Designing a nanobody against bacterial 2-isopropylmalate synthase

The surface that this nanobody covers on bacterial 2-isopropylmalate synthase has two parts. One is helical and carries charged and polar side chains. The other consists of strands and loops, where tyrosine, methionine and proline lie among small polar residues.

The target sequence, which may be one domain of the enzyme: MTHRFTTTVELNGKTATGLRVPAEVIEAIGVGKKPPVRVTIGGHTYRSTVAVYSGDYMLPLSAINREAARVSAGDVVEVELEHDTAPRTVDVPDVLANALDARPGARAAFDALSYSKQLQRVLSVESAKQDETRQRRIQAIVDELSA

The starting nanobody: QVQLVESGGGLVQAGGSLRLSCAVSGRTLDVLAYGWFRQAPGKEREFVAGIDLIFDFTYVADSAKGRFTISRDNAKNSVYLQMDSLKPEDTALYYCAARTEEPTGDYREPKDYDYWGQGTQVTVSS

The predicted pose of the binder on its target:
């Protein structure tokens, strides 16, 4: 079932953004306070999990997803939420996947990490603005998982 | 194992500022969130500020909003709490904490953090 509401893209700190989810939407989904969801804004769909921040329900909205949805902090957006019952998977960028595959056992060690730990490492690589930084982060991840 | 060591506490007059630091070592790539908590004598440990490392999303307890800021420096493996406009009621032992377990939850709950520092004392005189 798809749940629709309007909210503002909220700036958190300097660059982080989130979407405030009305409590009645969380209740209507009916799978607890932290449901895994598919989020659609501006024609762009991404997977996330509702978080509780000081009694409010929030969905983190990364820079990558903001860009894909063509939204900015302060924009009023219509949000569609759906309970996400699919197993959670992380899309591993080719540059990281190739490096993991090149070291014996590293890809298997990466796959054994939890979803959040896989995602943290992928986002660390994807957020690098310079190639030198990206390669250094990739190497650190591979070294950690090859030990 | 993640290891946390706080510093930067001390005695300060009301209205003053302090910057707390938390040096982080060990398996830092396993950390999903950091938090600052505090405990005054005779009270339960309470949430002050937290940061989600996946999205750098931060939040601050209502009692400290507009006065305290959490940040981190990945290059130095450090977490900071900038405390401005300090009040006597901010007097407490301040702890840095890390969460390495899934799922990501309410950043206010001490039980959701599995690594803790020893604490640094902040005393605000009137």
């Amino acid at each position: 079932m798809t749940h629709r509401f309007t909210t503002t893209v909220e700036l958190n700190g300097k660059t982080a953004t989130g979407l405030r989810v009305p409590a009645e939407v969380i209740e209507a989904i009916g799978v607890g306070k932290k449901p895994p969801v598919r989020v659609t804004i501006g024609g762009h769909t991404y997977r996330s999990t509702v978080a509780v921040y000081s009694g409010d329900y929030m969905l983190p909205l990364s820079a990558i997803n903001r860009e894909a949805a063509r939204v900015s902090a302060g924009d009023v957006v219509e949000v569609e939420l759906e309970h996400d019952t699919a197993p959670r998977t992380v899309d591993v960028p080719d540059v990281l996947a190739n490096a993991l595959d090149a070291r014996p056992g590293a890809r298997a060690a990466f796959d054994a990490l939890s979803y959040s730990k896989q995602l943290q490492r992928v986002l660390s690589v994807e957020s690098a603005k310079q190639d030198e930084t990206r390669q250094r982060r990739i190497q650190a991840i591979v070294d950690e998982l090859s030990a | 194992q993640v290891q946390l060591v706080e510093s930067g506490g001390g005695l300060v007059q009301a209205g003053g500022s302090l910057r707390l630091s938390c040096a982080v070592s060990g398996r830092t790539l396993d950390v999903l969130a950091y938090g600052w908590f505090r405990q005054a004598p005779g009270k339960e440990r309470e949430f002050v500020a937290g940061i989600d490392l996946i999205f750098d999303f931060t939040y601050v307890a209502d009692s400290a909003k507009g006065r305290f800021t959490i940040s981190r420096d990945n290059a130095k493996n450090s977490v900071y709490l900038q405390m401005d406009s300090l009040k006597p009621e901010d007097t407490a032992l301040y702890y840095c904490a890390a969460r390495t377990e899934e799922p990501t939850g309410d950043y206010r709950e001490p039980k959701d953090y599995d690594y803790w520092g020893q604490g640094t004392q902040v005393t605000v005189s009137s």

All structures here are modelled, so every effect on binding is a prediction and not a measurement. Residues are numbered sequentially along each chain, not by an antibody scheme. Each step mutates the template, meaning the best nanobody so far, within its binding loops CDR1, CDR2 and CDR3.

What does R27Y+T100S do? Binder R27 in CDR1 forms a salt bridge with target E144, and the backbone of T100 in CDR3 hydrogen-bonds to target K117.

Prediction: The modelled interaction gets weaker, and the starting design remains the template. Y27 packs against target E144 and hydrogen-bonds to it, while S100 keeps the backbone bond. Losing the charge pair may be the cost, but the two mutations are not tested separately.

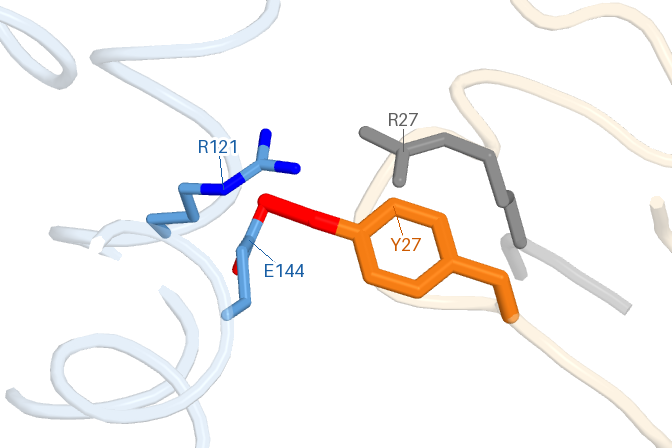
R27Y near target R121 and E144, with the old side chain gray, the new one orange and target residues blue. In every panel, a dashed line is a polar contact in that particular model; some don't hold up in repeat predictions, and the text doesn't count them.

What about F55Q, in CDR2, where the phenylalanine rests on target P60?

Prediction: The mutation is computed to be favorable and enters the template. Q55 still rests on target P60 and adds a hydrogen bond to the backbone of target T49, while the backbone of binder V60 gains one to target Y53. The amide probably satisfies a polar group that a phenyl ring cannot.

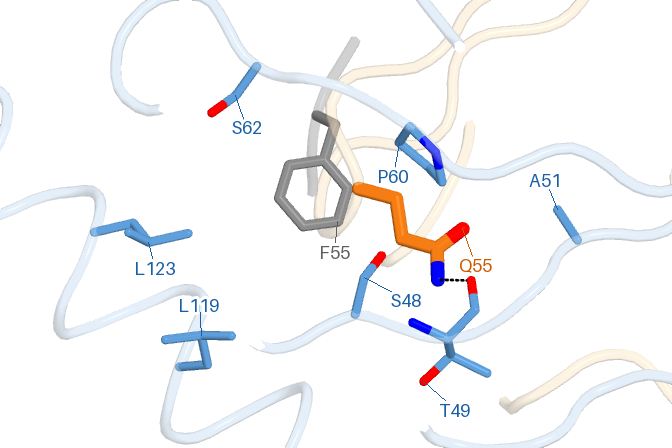
F55Q among target T49, A51 and P60.

How does R27L+D30A fare in CDR1? Binder R27 now lies against target E144, near the like charge of target R121. Binder D30 packs against target K117 and forms a salt bridge with R121.

Prediction: By the model, this variant is far less likely to bind, and it is dropped. It cannot be placed reliably on the target, so its contacts are unknown. The missing salt bridge is a plausible cause, though either mutation could contribute.

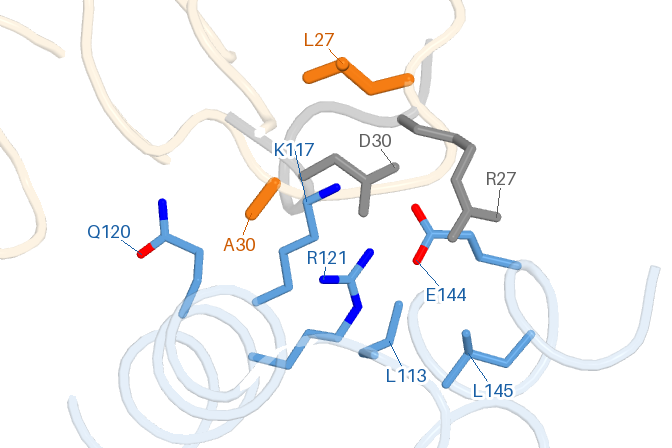
R27L+D30A laid onto the template's pose, near target K117, R121 and E144.

What follows from D30Y+Q55Y? Binder D30 engages target K117 and R121, while Q55 touches target P60 and bonds to the T49 backbone.

Prediction: The pair is computed to be strongly unfavorable, so the template stands. No trustworthy arrangement of the complex emerges. The tyrosines replace both a charge and an amide, and either loss may matter.

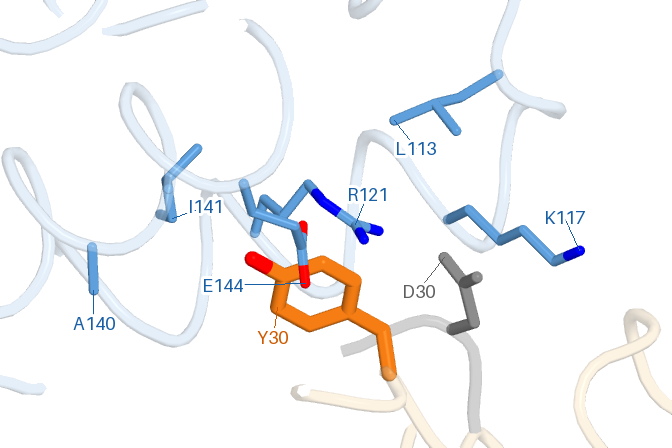
D30Y laid onto the template's pose, near target K117, R121 and E144.

What does D30S do alone, replacing the aspartate that meets target K117 and R121?

Prediction: The modelled interaction gets much weaker, and D30 stays. The binder's placement is again uncertain, but this time a single mutation is responsible. Serine is polar yet shorter and uncharged, which suggests that this basic patch needs the carboxylate.

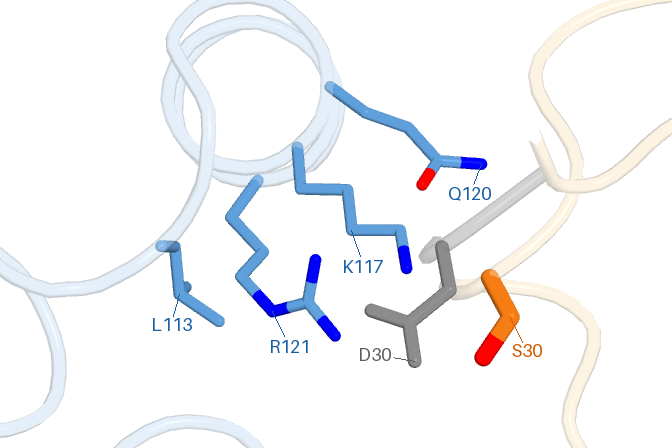
D30S beside target K117, Q120 and R121.

And Q55Y alone, where the glutamine contacts target P60 and the T49 backbone?

Prediction: Binding is less likely, by the model, and Q55 is kept. Y55 packs against target P60 and L123 but lacks the bond to T49. Binder L29 also loses packing with target R121, and binder F57 with target P60. Glutamine outperforms both aromatic residues tried here, so its hydrogen bond seems worth more than added bulk.

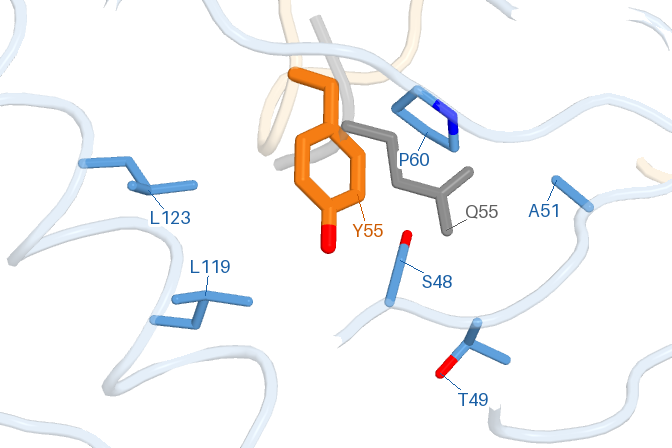
Q55Y among target T49, P60 and L123.

What happens with D30S+G105P? Binder D30 pairs with target R121 and lies against K117, and the backbone of G105 in CDR3 hydrogen-bonds to target K34.

Prediction: The computed effect is highly unfavorable, and neither mutation is retained. S30 only grazes target K117, Q120 and R121, and P105 hardly reaches target K34 and V52. Binder L32 and E102 lose contacts with target S116, although a few contacts appear elsewhere. Since D30S is already very damaging alone, the proline's share is unclear.

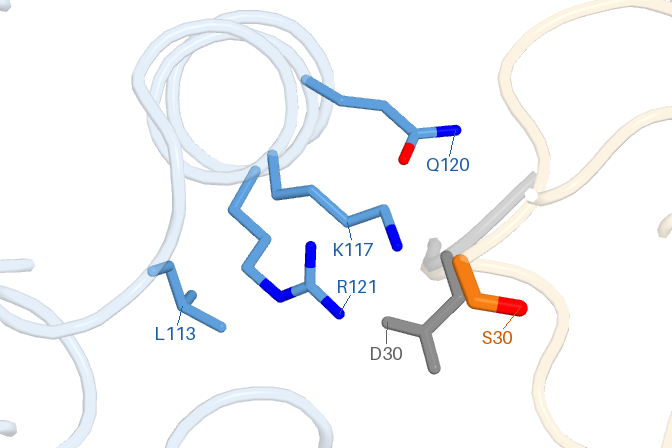
D30S, from the double mutant, with target K117, Q120 and R121.

How does V31I+Y107N compare? The backbone of V31 in CDR1 hydrogen-bonds to target Q120, and Y107 in CDR3 makes only glancing contact with target V52 in this template.

Prediction: The modelled interaction gets stronger, and both mutations are carried forward. I31 keeps the backbone bond. N107 hydrogen-bonds to target K34 and Y53, packs against Y53, and pairs backbone to backbone with V52. The smaller residue may let CDR3 settle against this strand, though a contribution from I31 cannot be excluded.

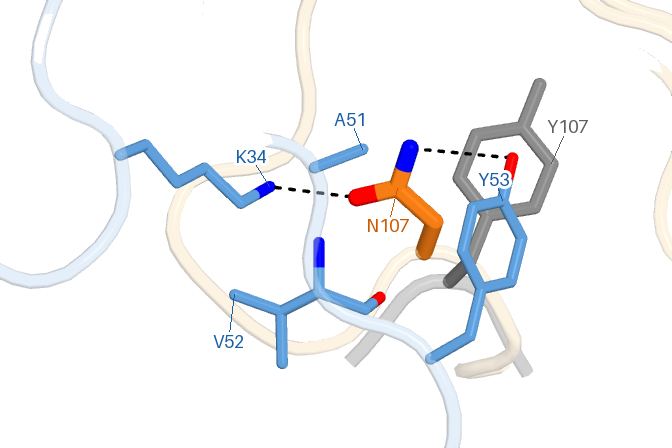
Y107N beside target K34, V52 and Y53.

What does D106W bring to CDR3? The aspartate lies against target V52 and Y53 and hydrogen-bonds to the backbone of target S54.

Prediction: The variant is less likely to bind, by the model, and is set aside. The binder shifts, with W106 against target T17, G18, M58 and P60. Binder E102 gains contacts with target S114 and S116, but binder F57 loses target T17 and Y53, and binder Y59 also loses Y53. The large ring appears to compete for surface that CDR2 already covers.

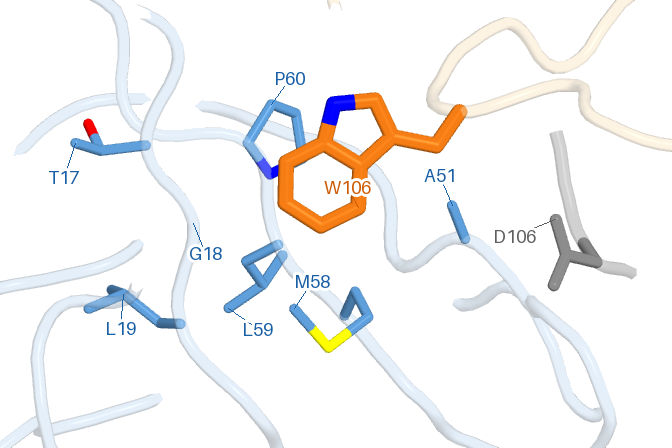
D106W near target T17, G18, M58 and P60, with the old binder laid onto the new pose.

What is the effect of T104K, at a CDR3 position that just brushes target K34?

Prediction: Computed binding is about the same, and the template keeps T104. The lysine also scarcely meets target K34, which probably explains why its charge is tolerated. The backbone of binder V60 loses a hydrogen bond to target N12 without evident cost.

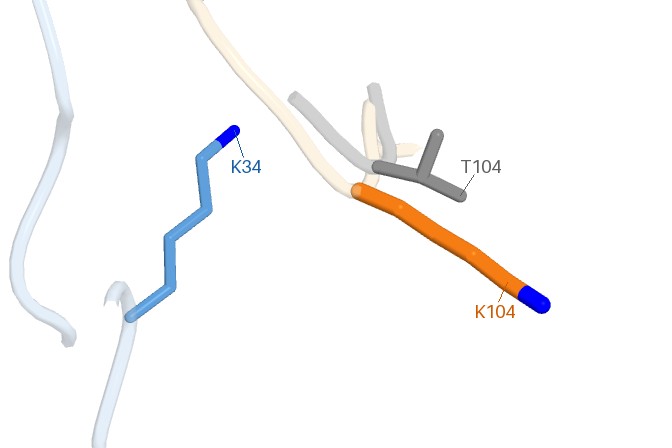
T104K next to target K34.

What about E101Q in CDR3, where the glutamate forms a salt bridge with target K117?

Prediction: The modelled interaction is essentially unchanged, and E101 stays. Q101 makes little contact with target K117, so this bridge seems dispensable. A charge pair can gain little overall when its partners must give up contact with water to form it.

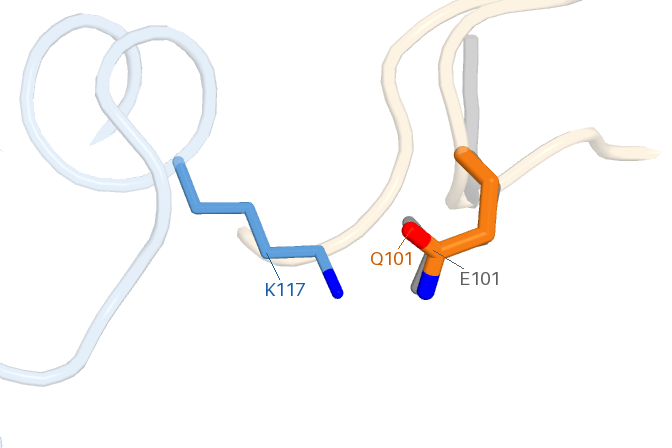
E101Q next to target K117.

How does L29E fare in CDR1? The leucine packs against target R121, S124 and I141, and its backbone hydrogen-bonds to R121.

Prediction: This mutation is computed to be unfavorable and is not kept. E29 holds both contacts with target R121 but loses S124 and I141. Binder D30 stops packing against target K117 and now lies near the like charge of target E144. Another acid may crowd too much negative charge into this region.

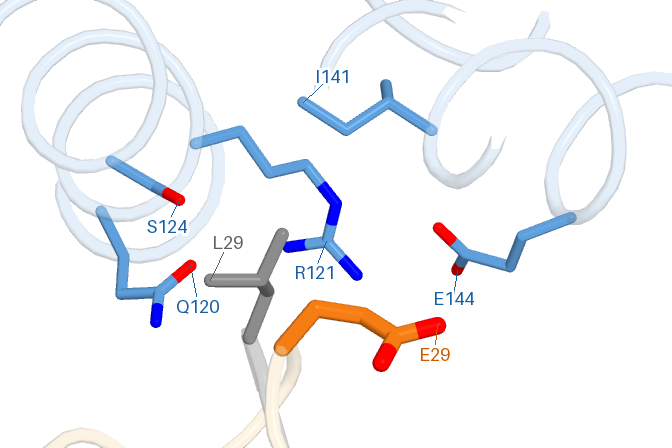
L29E among target R121, S124, I141 and E144.

What happens with R108T in CDR3? The arginine lies against target Y53 and S54 and hydrogen-bonds to S54.

Prediction: By the model, the variant is more likely to bind, and it becomes the template. T108 keeps both packing contacts without the hydrogen bond, and binder N107 loses its bond to target K34. These contacts do not explain the gain.

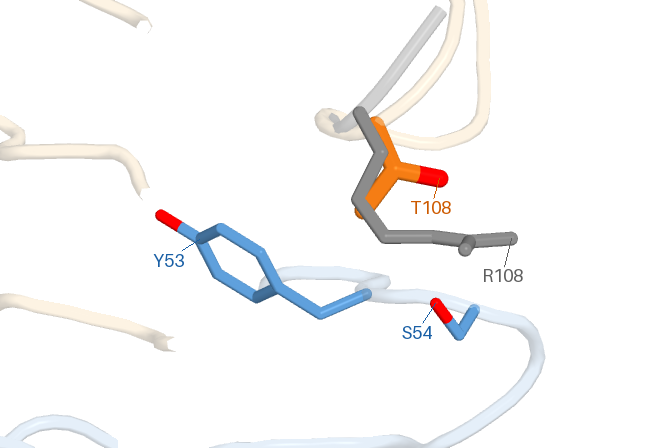
R108T beside target Y53 and S54.

What does L29S do, replacing the leucine that touches target R121, S124 and I141?

Prediction: Modelled binding holds about level, and L29 remains. S29 keeps the contacts with target R121 and hydrogen-bonds to target E144, while the backbone of binder T28 gains a bond to target Q120. These bonds may offset the lost packing. Serine and glutamate both give up target S124 and I141, so glutamate's penalty more plausibly comes from its charge.

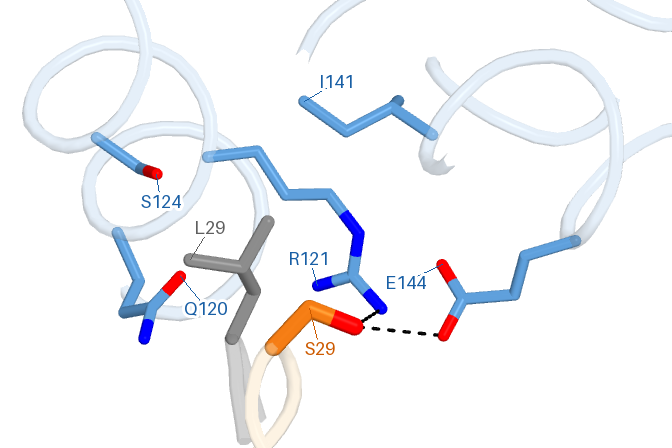
L29S among target Q120, R121, S124, I141 and E144.

What about F57H in CDR2, where the phenyl ring contacts target T17, Y53, M58 and P60?

Prediction: The modelled interaction gets weaker, so F57 is retained. H57 touches target Y53 and P60 but loses T17 and M58. A smaller, more polar ring probably covers this largely nonpolar patch less well.

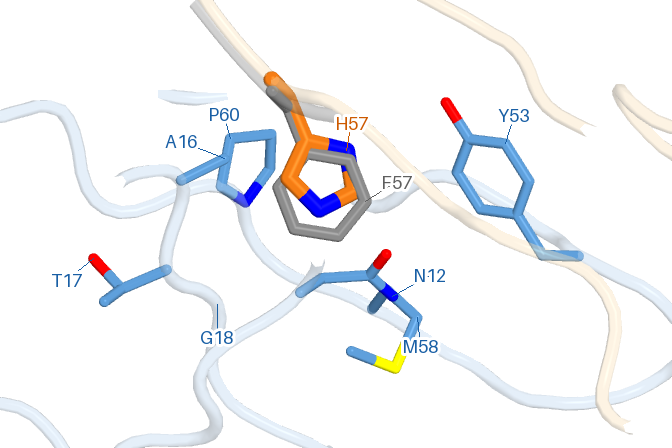
F57H among target T17, Y53, M58 and P60.

The best design overall is V31I+F55Q+Y107N+R108T. Its interface is modelled with confidence, and its predicted interaction is far stronger than that of the starting nanobody.

Its sequence: QVQLVESGGGLVQAGGSLRLSCAVSGRTLDILAYGWFRQAPGKEREFVAGIDLIQDFTYVADSAKGRFTISRDNAKNSVYLQMDSLKPEDTALYYCAARTEEPTGDNTEPKDYDYWGQGTQVTVSS

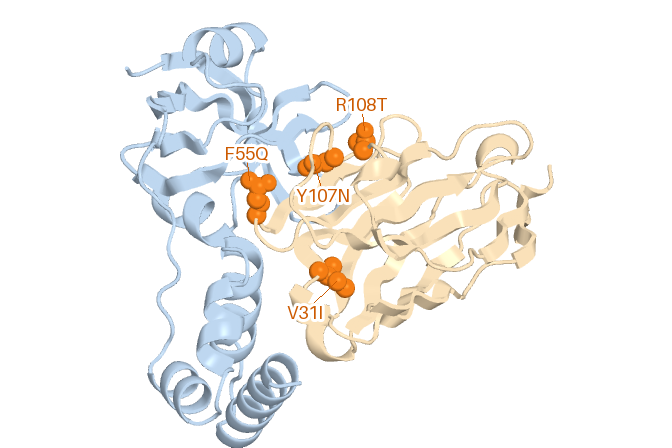
The whole final complex, with the target pale blue, the binder pale orange and the side chains that differ from the start as orange spheres.

On the target's helices, the predictions most clearly favor aspartate at binder position 30, facing target K117 and R121. Every variant without it fares far worse in the model. Binder position 29 accepts leucine or serine, and the mutations tried at 101 and 104 make little difference.

On the strands and loops, the predictions favor glutamine at binder position 55 to reach the target T49 backbone, and a nonpolar phenyl ring at 57 over target M58 and P60. Along target V52 to S54, they favor compact polar residues in CDR3: D106, N107 (tested only together with I31) and T108. They argue against removing the charge at binder position 30, adding an acid at 29, placing an aromatic ring at 55 or histidine at 57, and putting bulky tryptophan at 106.